Designing a minibinder against an RNA-binding S4 domain

The target, an RNA-binding S4 domain-containing protein from Alphaproteobacteria: MVADGREAQRLDAWLWCARLRKTRADCAKLVEAGVVRINRLPTDKPHARVRPGDVLTIAQGRGETGRIAVWRVVALAERRGPAAEAQALYEDLSGTG

The starting binder, 81 residues long: SNYPPSLSEDEQLEEIFWDLAKRADDLEDILNEGGELSARQRRWYDIFEAFVTEGGEVTEAEKRAVRDNRAELLEFIAENQ

Co-folded model of the target and the binder:
């Protein structure tokens, strides 16, 4: 039975694998800007840990529209794969109306 | 070369784009560790930066840029493996 760090992943790496932004550096900058919450708790640490079941709130948009993405973490990422793999990492809760 | 021939052209363009983005991150890591990019690495990094846009979705303009520069971009990817 395997435990420990295998159940958590860096927030910036996970967001990059989920294709929130096109580079890992941009994902880290987004987190440092304070627009991401893990389970409603704000963080500015790109290395904050995320686990399956966590709910991320991502405040996007400035200027034209303020949008809030609400994603439930479904799985941790083994790699940054094709778009379908990225979409399978989370469940988009913001569109359930 | 890891672009399966069964992918549509659109899917191949996206895969090439994401491979370029990964290479750009590798170059960024070199810089963050206090290293310097070679002249060729700086040129390819600048090329990517010239057409990448913010956001998480590959735009039609980005796919067009990949298509229009496919040979040069594939050469860049191959040189950084």

The target site comprises helical residues W16, R24, A25, D26 and A83 and loop residues R19, L20, R21, K22, T23, R80 and P82. All structures and binding outcomes here are computed, not measured.

Each variant is built on and compared with the reference, the best design so far. That is initially the starting binder, which has no reliable modelled position on the target. Residues belong to the binder unless marked as the target's.

1. Problem: If we swap in K22->E, does the modelled binder hold the target any differently? Solution: Yes, it is predicted to lose hold. This reverses a charge on helix 1, but neither version docks convincingly, so no contact explains the drop.

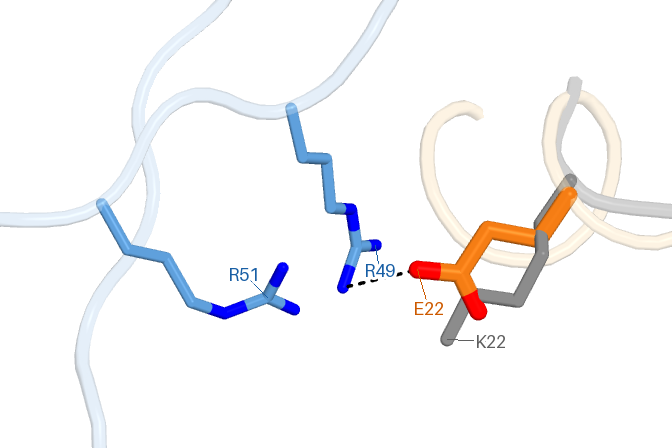
K22->E near target R49 and R51, with the old binder overlaid on the new pose, the old side chain gray, the new one orange and target residues blue. The close-ups each come from a single predicted structure, whose polar contacts are dashed; a bond that most other predictions lack is treated as absent in the text.

2. Problem: Is E14->L + F17->M + D29->K predicted to strengthen or weaken binding? Solution: To weaken it. Helix 1 gives up two acids and an aromatic ring, and the binder's placement remains uncertain.

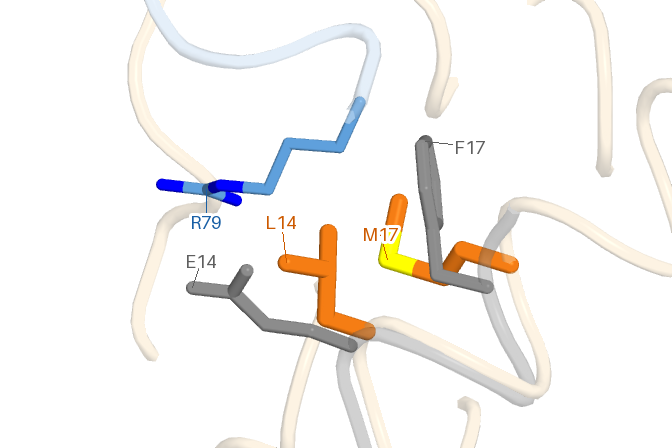
F17->M and E14->L with target R79, the old binder overlaid on the new pose.

3. Problem: Does F17->R + E28->I + E54->L make the binder stickier? Solution: No, it is predicted to be less sticky. The changes, two in helix 1 and one in a loop, make the binder more positive. That may suit an arginine-rich target poorly, though no dependable pose supports the idea.

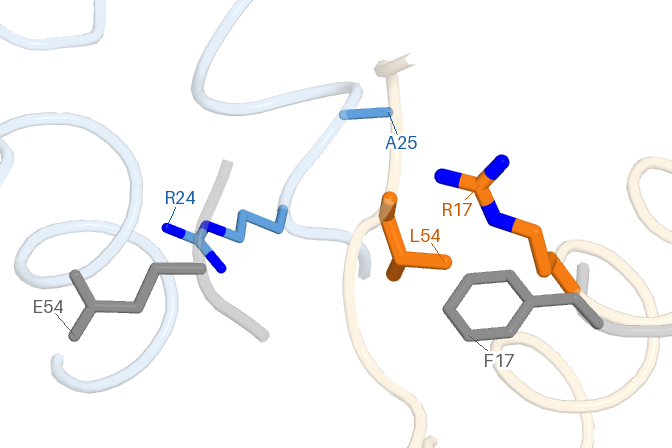
E54->L and F17->R with target R24 and A25, the old binder overlaid on the new pose.

4. Problem: What does D25->M do to complex formation? Solution: The complex is predicted to be disfavoured. A short helix 1 acid becomes a flexible hydrophobic residue, with no trustworthy contacts before or after.

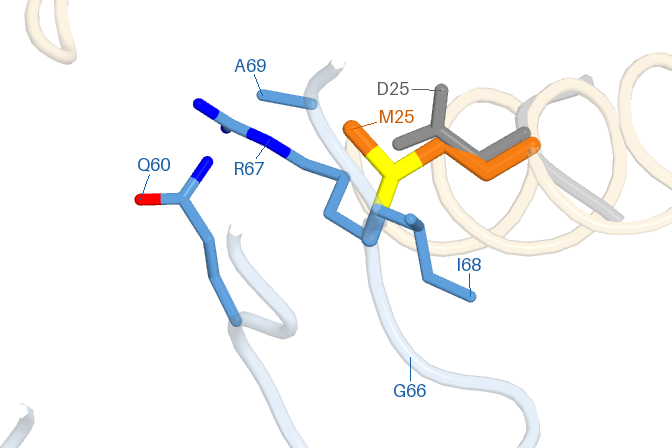
D25->M with target Q60 and G66 to A69, the old binder overlaid on the new pose.

5. Problem: How is W18->E + T53->Y + E57->Y expected to bind relative to the reference? Solution: Binding is likely impaired. Helix 1 loses a large ring and the loop gains two, without settling the binder on the target.

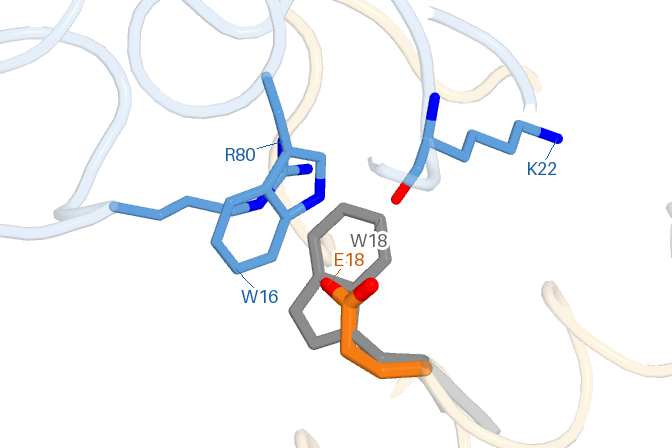
W18->E with target W16, K22 and R80, the old binder overlaid on the new pose.

6. Problem: With A21->V + D25->N + D29->V, does the binder's hold change? Solution: Yes, the predicted hold loosens. Helix 1 sheds two acids and gains two valines, which generally suit helices less well than alanine. Docking stays too uncertain to identify a cause.

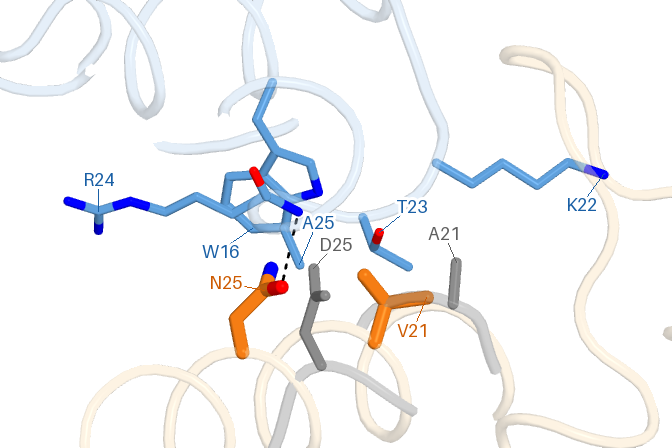
D25->N and A21->V with target W16 and K22 to A25.

7. Problem: Does D25->K + G56->E + E57->P strengthen or weaken predicted binding? Solution: It weakens it. A charge flips on helix 1 and the loop probably stiffens, but there is no credible interface in which to separate these effects.

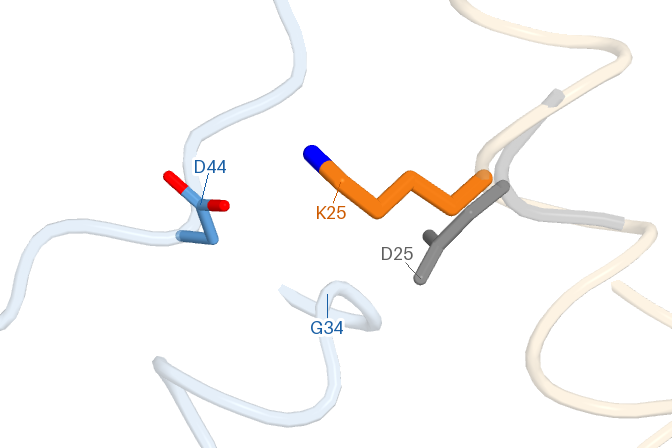
D25->K with target G34 and D44, the old binder overlaid on the new pose.

8. Problem: Is the binder stickier with E28->P + D29->S + E57->M? Solution: No, less sticky in the prediction. Three acids disappear, and proline may disturb helix 1. The binder still finds no definite seat.

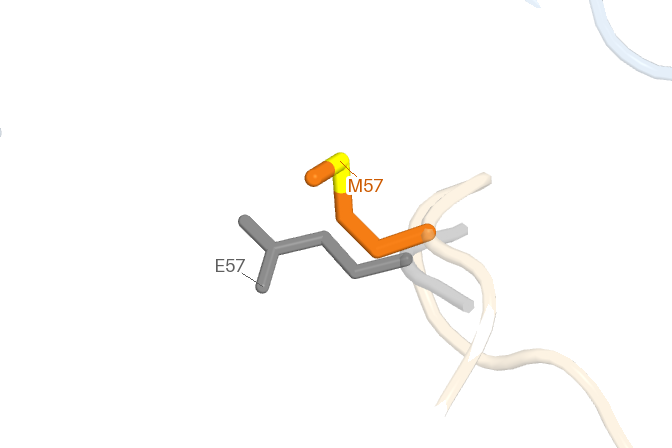
E57->M, the old binder overlaid on the new pose, with no target residue close enough to draw.

9. Problem: How does D25->F + E28->M + E54->P affect complex formation? Solution: It is predicted to disfavour it. Nonpolar residues replace two acids in helix 1 and one in the loop, yet no reliable packing against the target emerges.

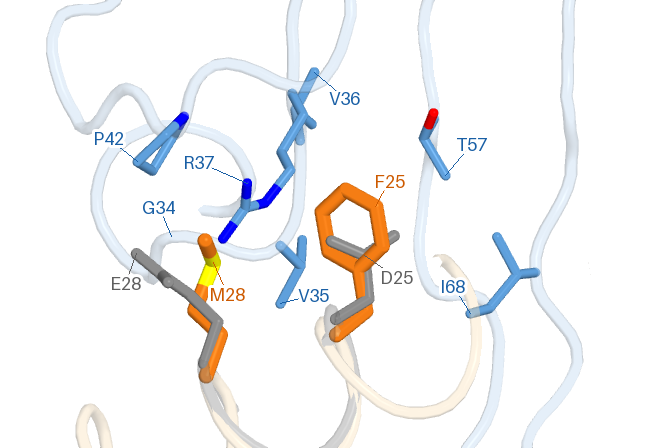
D25->F and E28->M with target G34 to R37, P42, T57 and I68, the old binder overlaid on the new pose.

10. Problem: What binding outcome is expected from L20->Y? Solution: It is likely much improved, and this variant becomes the reference. The binder now has a defined pose, although Y20, on helix 1, makes no consistent contact with the target. The benefit is presumably indirect, perhaps because the larger ring changes how the binder's own helices pack.

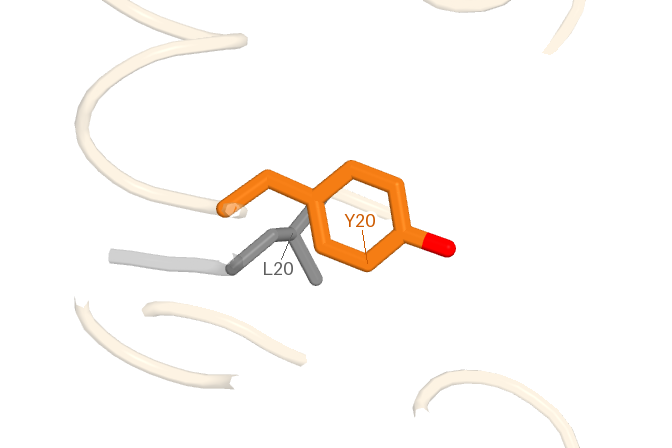
L20->Y, with no target residue close enough to draw.

11. Problem: If we swap in E14->S + K22->E + E49->K, does the hold differ? Solution: Yes, the binder is predicted to hold on far better, and all three substitutions carry forward. K22 packed against target W16; E22 keeps that contact and adds a salt bridge to target R80. G56 also gains a backbone-to-backbone hydrogen bond with target L20. Positions 14 (helix 1) and 49 (helix 2) make no lasting target contact before or after. Replacing a positive charge with an acid beside an arginine is a plausible explanation, but the trio shares the credit. K22->E alone hurt in variant 1, so any benefit seems to depend on Y20 or the accompanying changes.

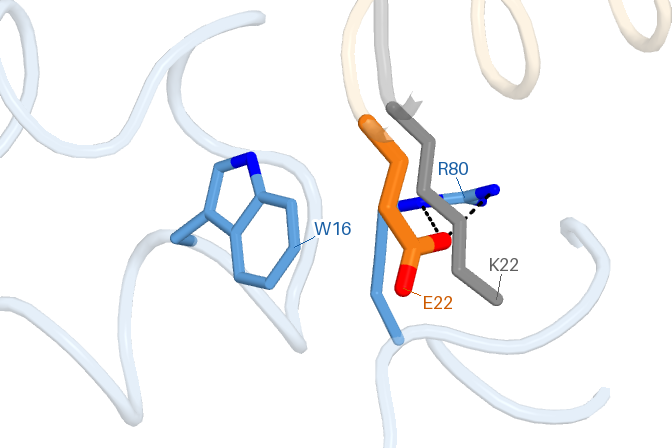
K22->E with target W16 and R80.

12. Problem: Is E57->R predicted to strengthen or weaken binding? Solution: To weaken it greatly. The backbone of loop residue E57 hydrogen-bonds to target K22, and with arginine the binder no longer docks reliably. Arginine has the same backbone groups, so the trouble may be its positive charge near that lysine.

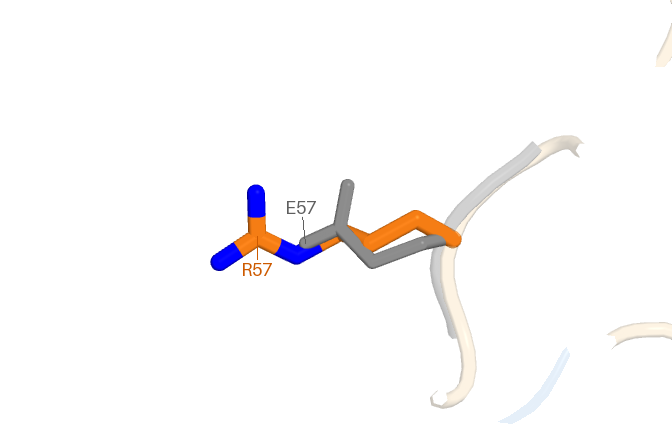
E57->R overlaid on the reference pose, with no target residue close enough to draw.

13. Problem: Does D25->E + G55->D + E62->M make the binder stickier? Solution: No, it is predicted to be far less sticky, and the defined pose is lost. In the reference, D25 hydrogen-bonds to target W16, packs against target T23 and R24, and holds that arginine through a salt bridge and hydrogen bonds involving both backbones. Glutamate keeps the charge but may be too long for this network. Methionine cannot reproduce the salt bridge from E62, on helix 3, to target K22, and loop residue G55, which only grazes target L20 to K22, gains a charged side chain. Any of the three could be responsible.

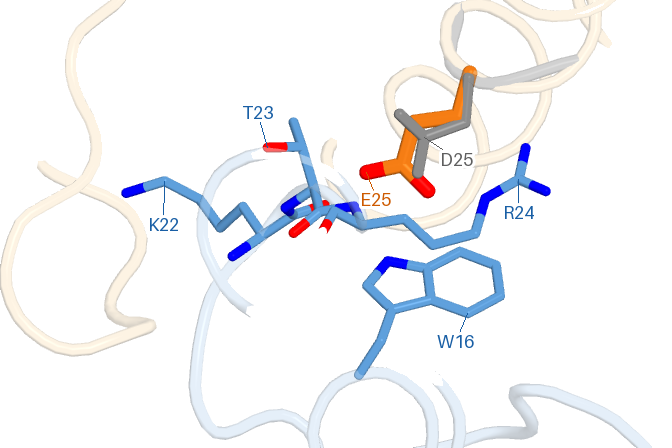
D25->E overlaid on the reference pose, with target W16, K22, T23 and R24.

14. Problem: What happens to complex formation with D26->S + E28->I + F48->L? Solution: It is predicted to be strongly disfavoured, with no dependable pose left. Serine cannot replace the salt bridge from D26 to target R24, and leucine offers less surface than F48, on helix 2, which packs against target T23. E28 only brushes target A25. The first two losses look more serious, but neither is tested alone.

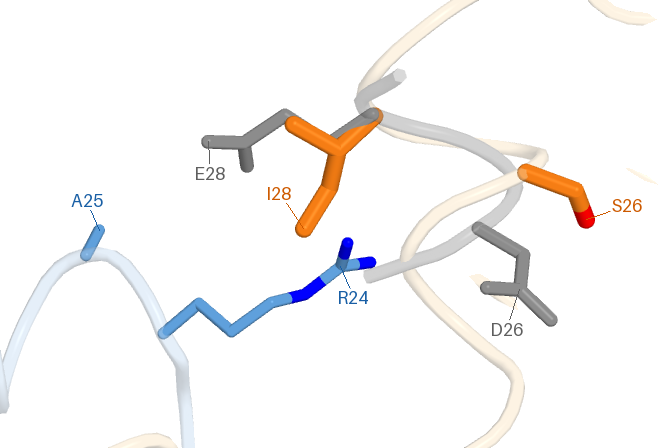
E28->I and D26->S overlaid on the reference pose, with target R24 and A25.

15. Problem: How should F17->W + D26->E + G56->E bind compared with the reference? Solution: Binding is likely much impaired. F17 packs against target K22 and D26 forms a salt bridge with target R24, but their larger replacements make only glancing contact. E56 loses glycine's backbone hydrogen bond to target L20 and merely skims target L20, R21 and Q60. A21 also stops packing against target K22. Together, the bulkier side chains seem to spoil a close fit.

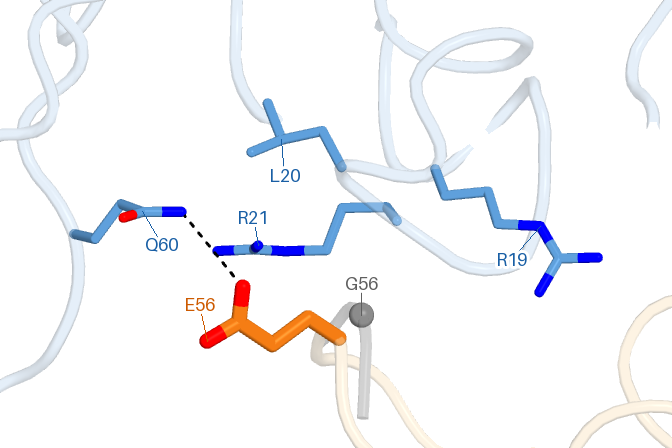
G56->E with target R19, L20, R21 and Q60.

16. Problem: Does swapping in A21->H change the binder's hold? Solution: Yes, the predicted hold is far weaker. The small methyl group of A21, on helix 1, packs against target K22. With histidine the binder has no reliable placement, suggesting that there is no room for a ring.

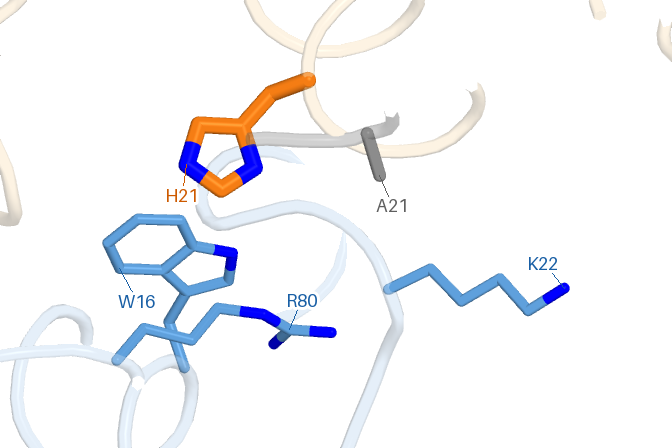
A21->H with target W16, K22 and R80.

17. Problem: Is D29->T predicted to strengthen or weaken binding? Solution: Neither; predicted binding stays about the same, and the reference is kept. D29, on helix 1, forms a salt bridge with target R24, while threonine makes no regular target contact. The bridge appears dispensable, perhaps because D25 and D26 already pair with that arginine.

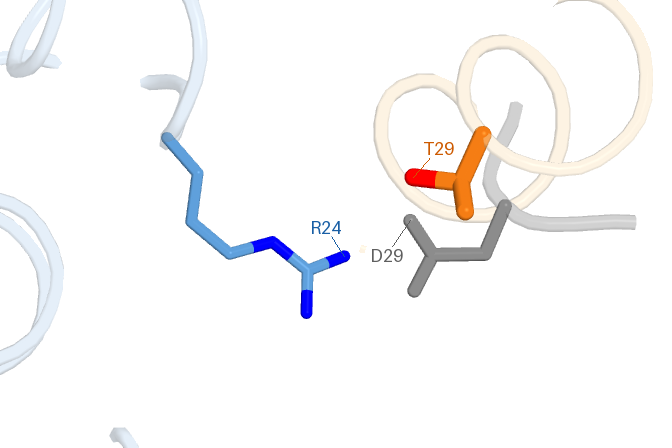
D29->T with target R24.

The best design is variant 11, carrying E14->S + L20->Y + K22->E + E49->K. It has a confidently modelled interface and is predicted to bind far better than the starting binder.

Its sequence: SNYPPSLSEDEQLSEIFWDYAERADDLEDILNEGGELSARQRRWYDIFKAFVTEGGEVTEAEKRAVRDNRAELLEFIAENQ

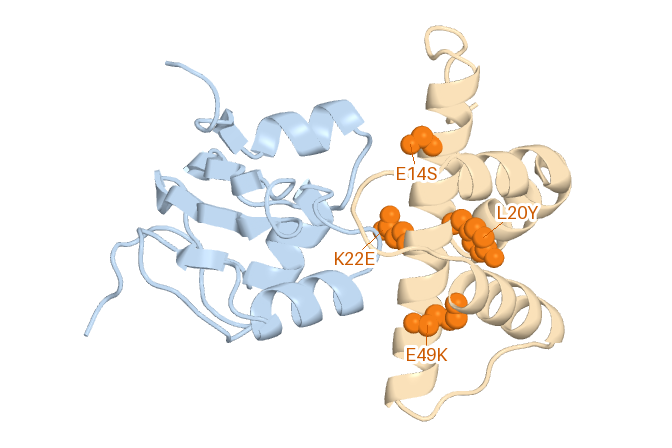
The final complex, with the target pale blue, the binder pale orange and side chains that differ from the start as orange spheres.

For this target, the predictions favour acids facing its basic side chains. On helix 1, E15 pairs with target R19, D19 and E22 with target R80, and D25 and D26 with target R24. D25 also hydrogen-bonds to target W16, while the acid at 29 appears optional.

Target K22 is surrounded: F17, W18, A21 and V52 pack against it, T53 and the E57 backbone hydrogen-bond to it, and E62 supplies a salt bridge. W18 also lies against target R19, R21 and R80, F48 rests on target T23, and G56 meets the backbone of target L20. The predictions favour keeping these aromatics, a small residue at 21 and tyrosine at 20, despite its lack of steady target contact.

They argue against a ring at 21 and arginine at 57. More tentatively, since these changes came in groups, they discourage lengthening the acids at 25 and 26, replacing the glycines at 55 and 56, or removing the charge at 26 or 62.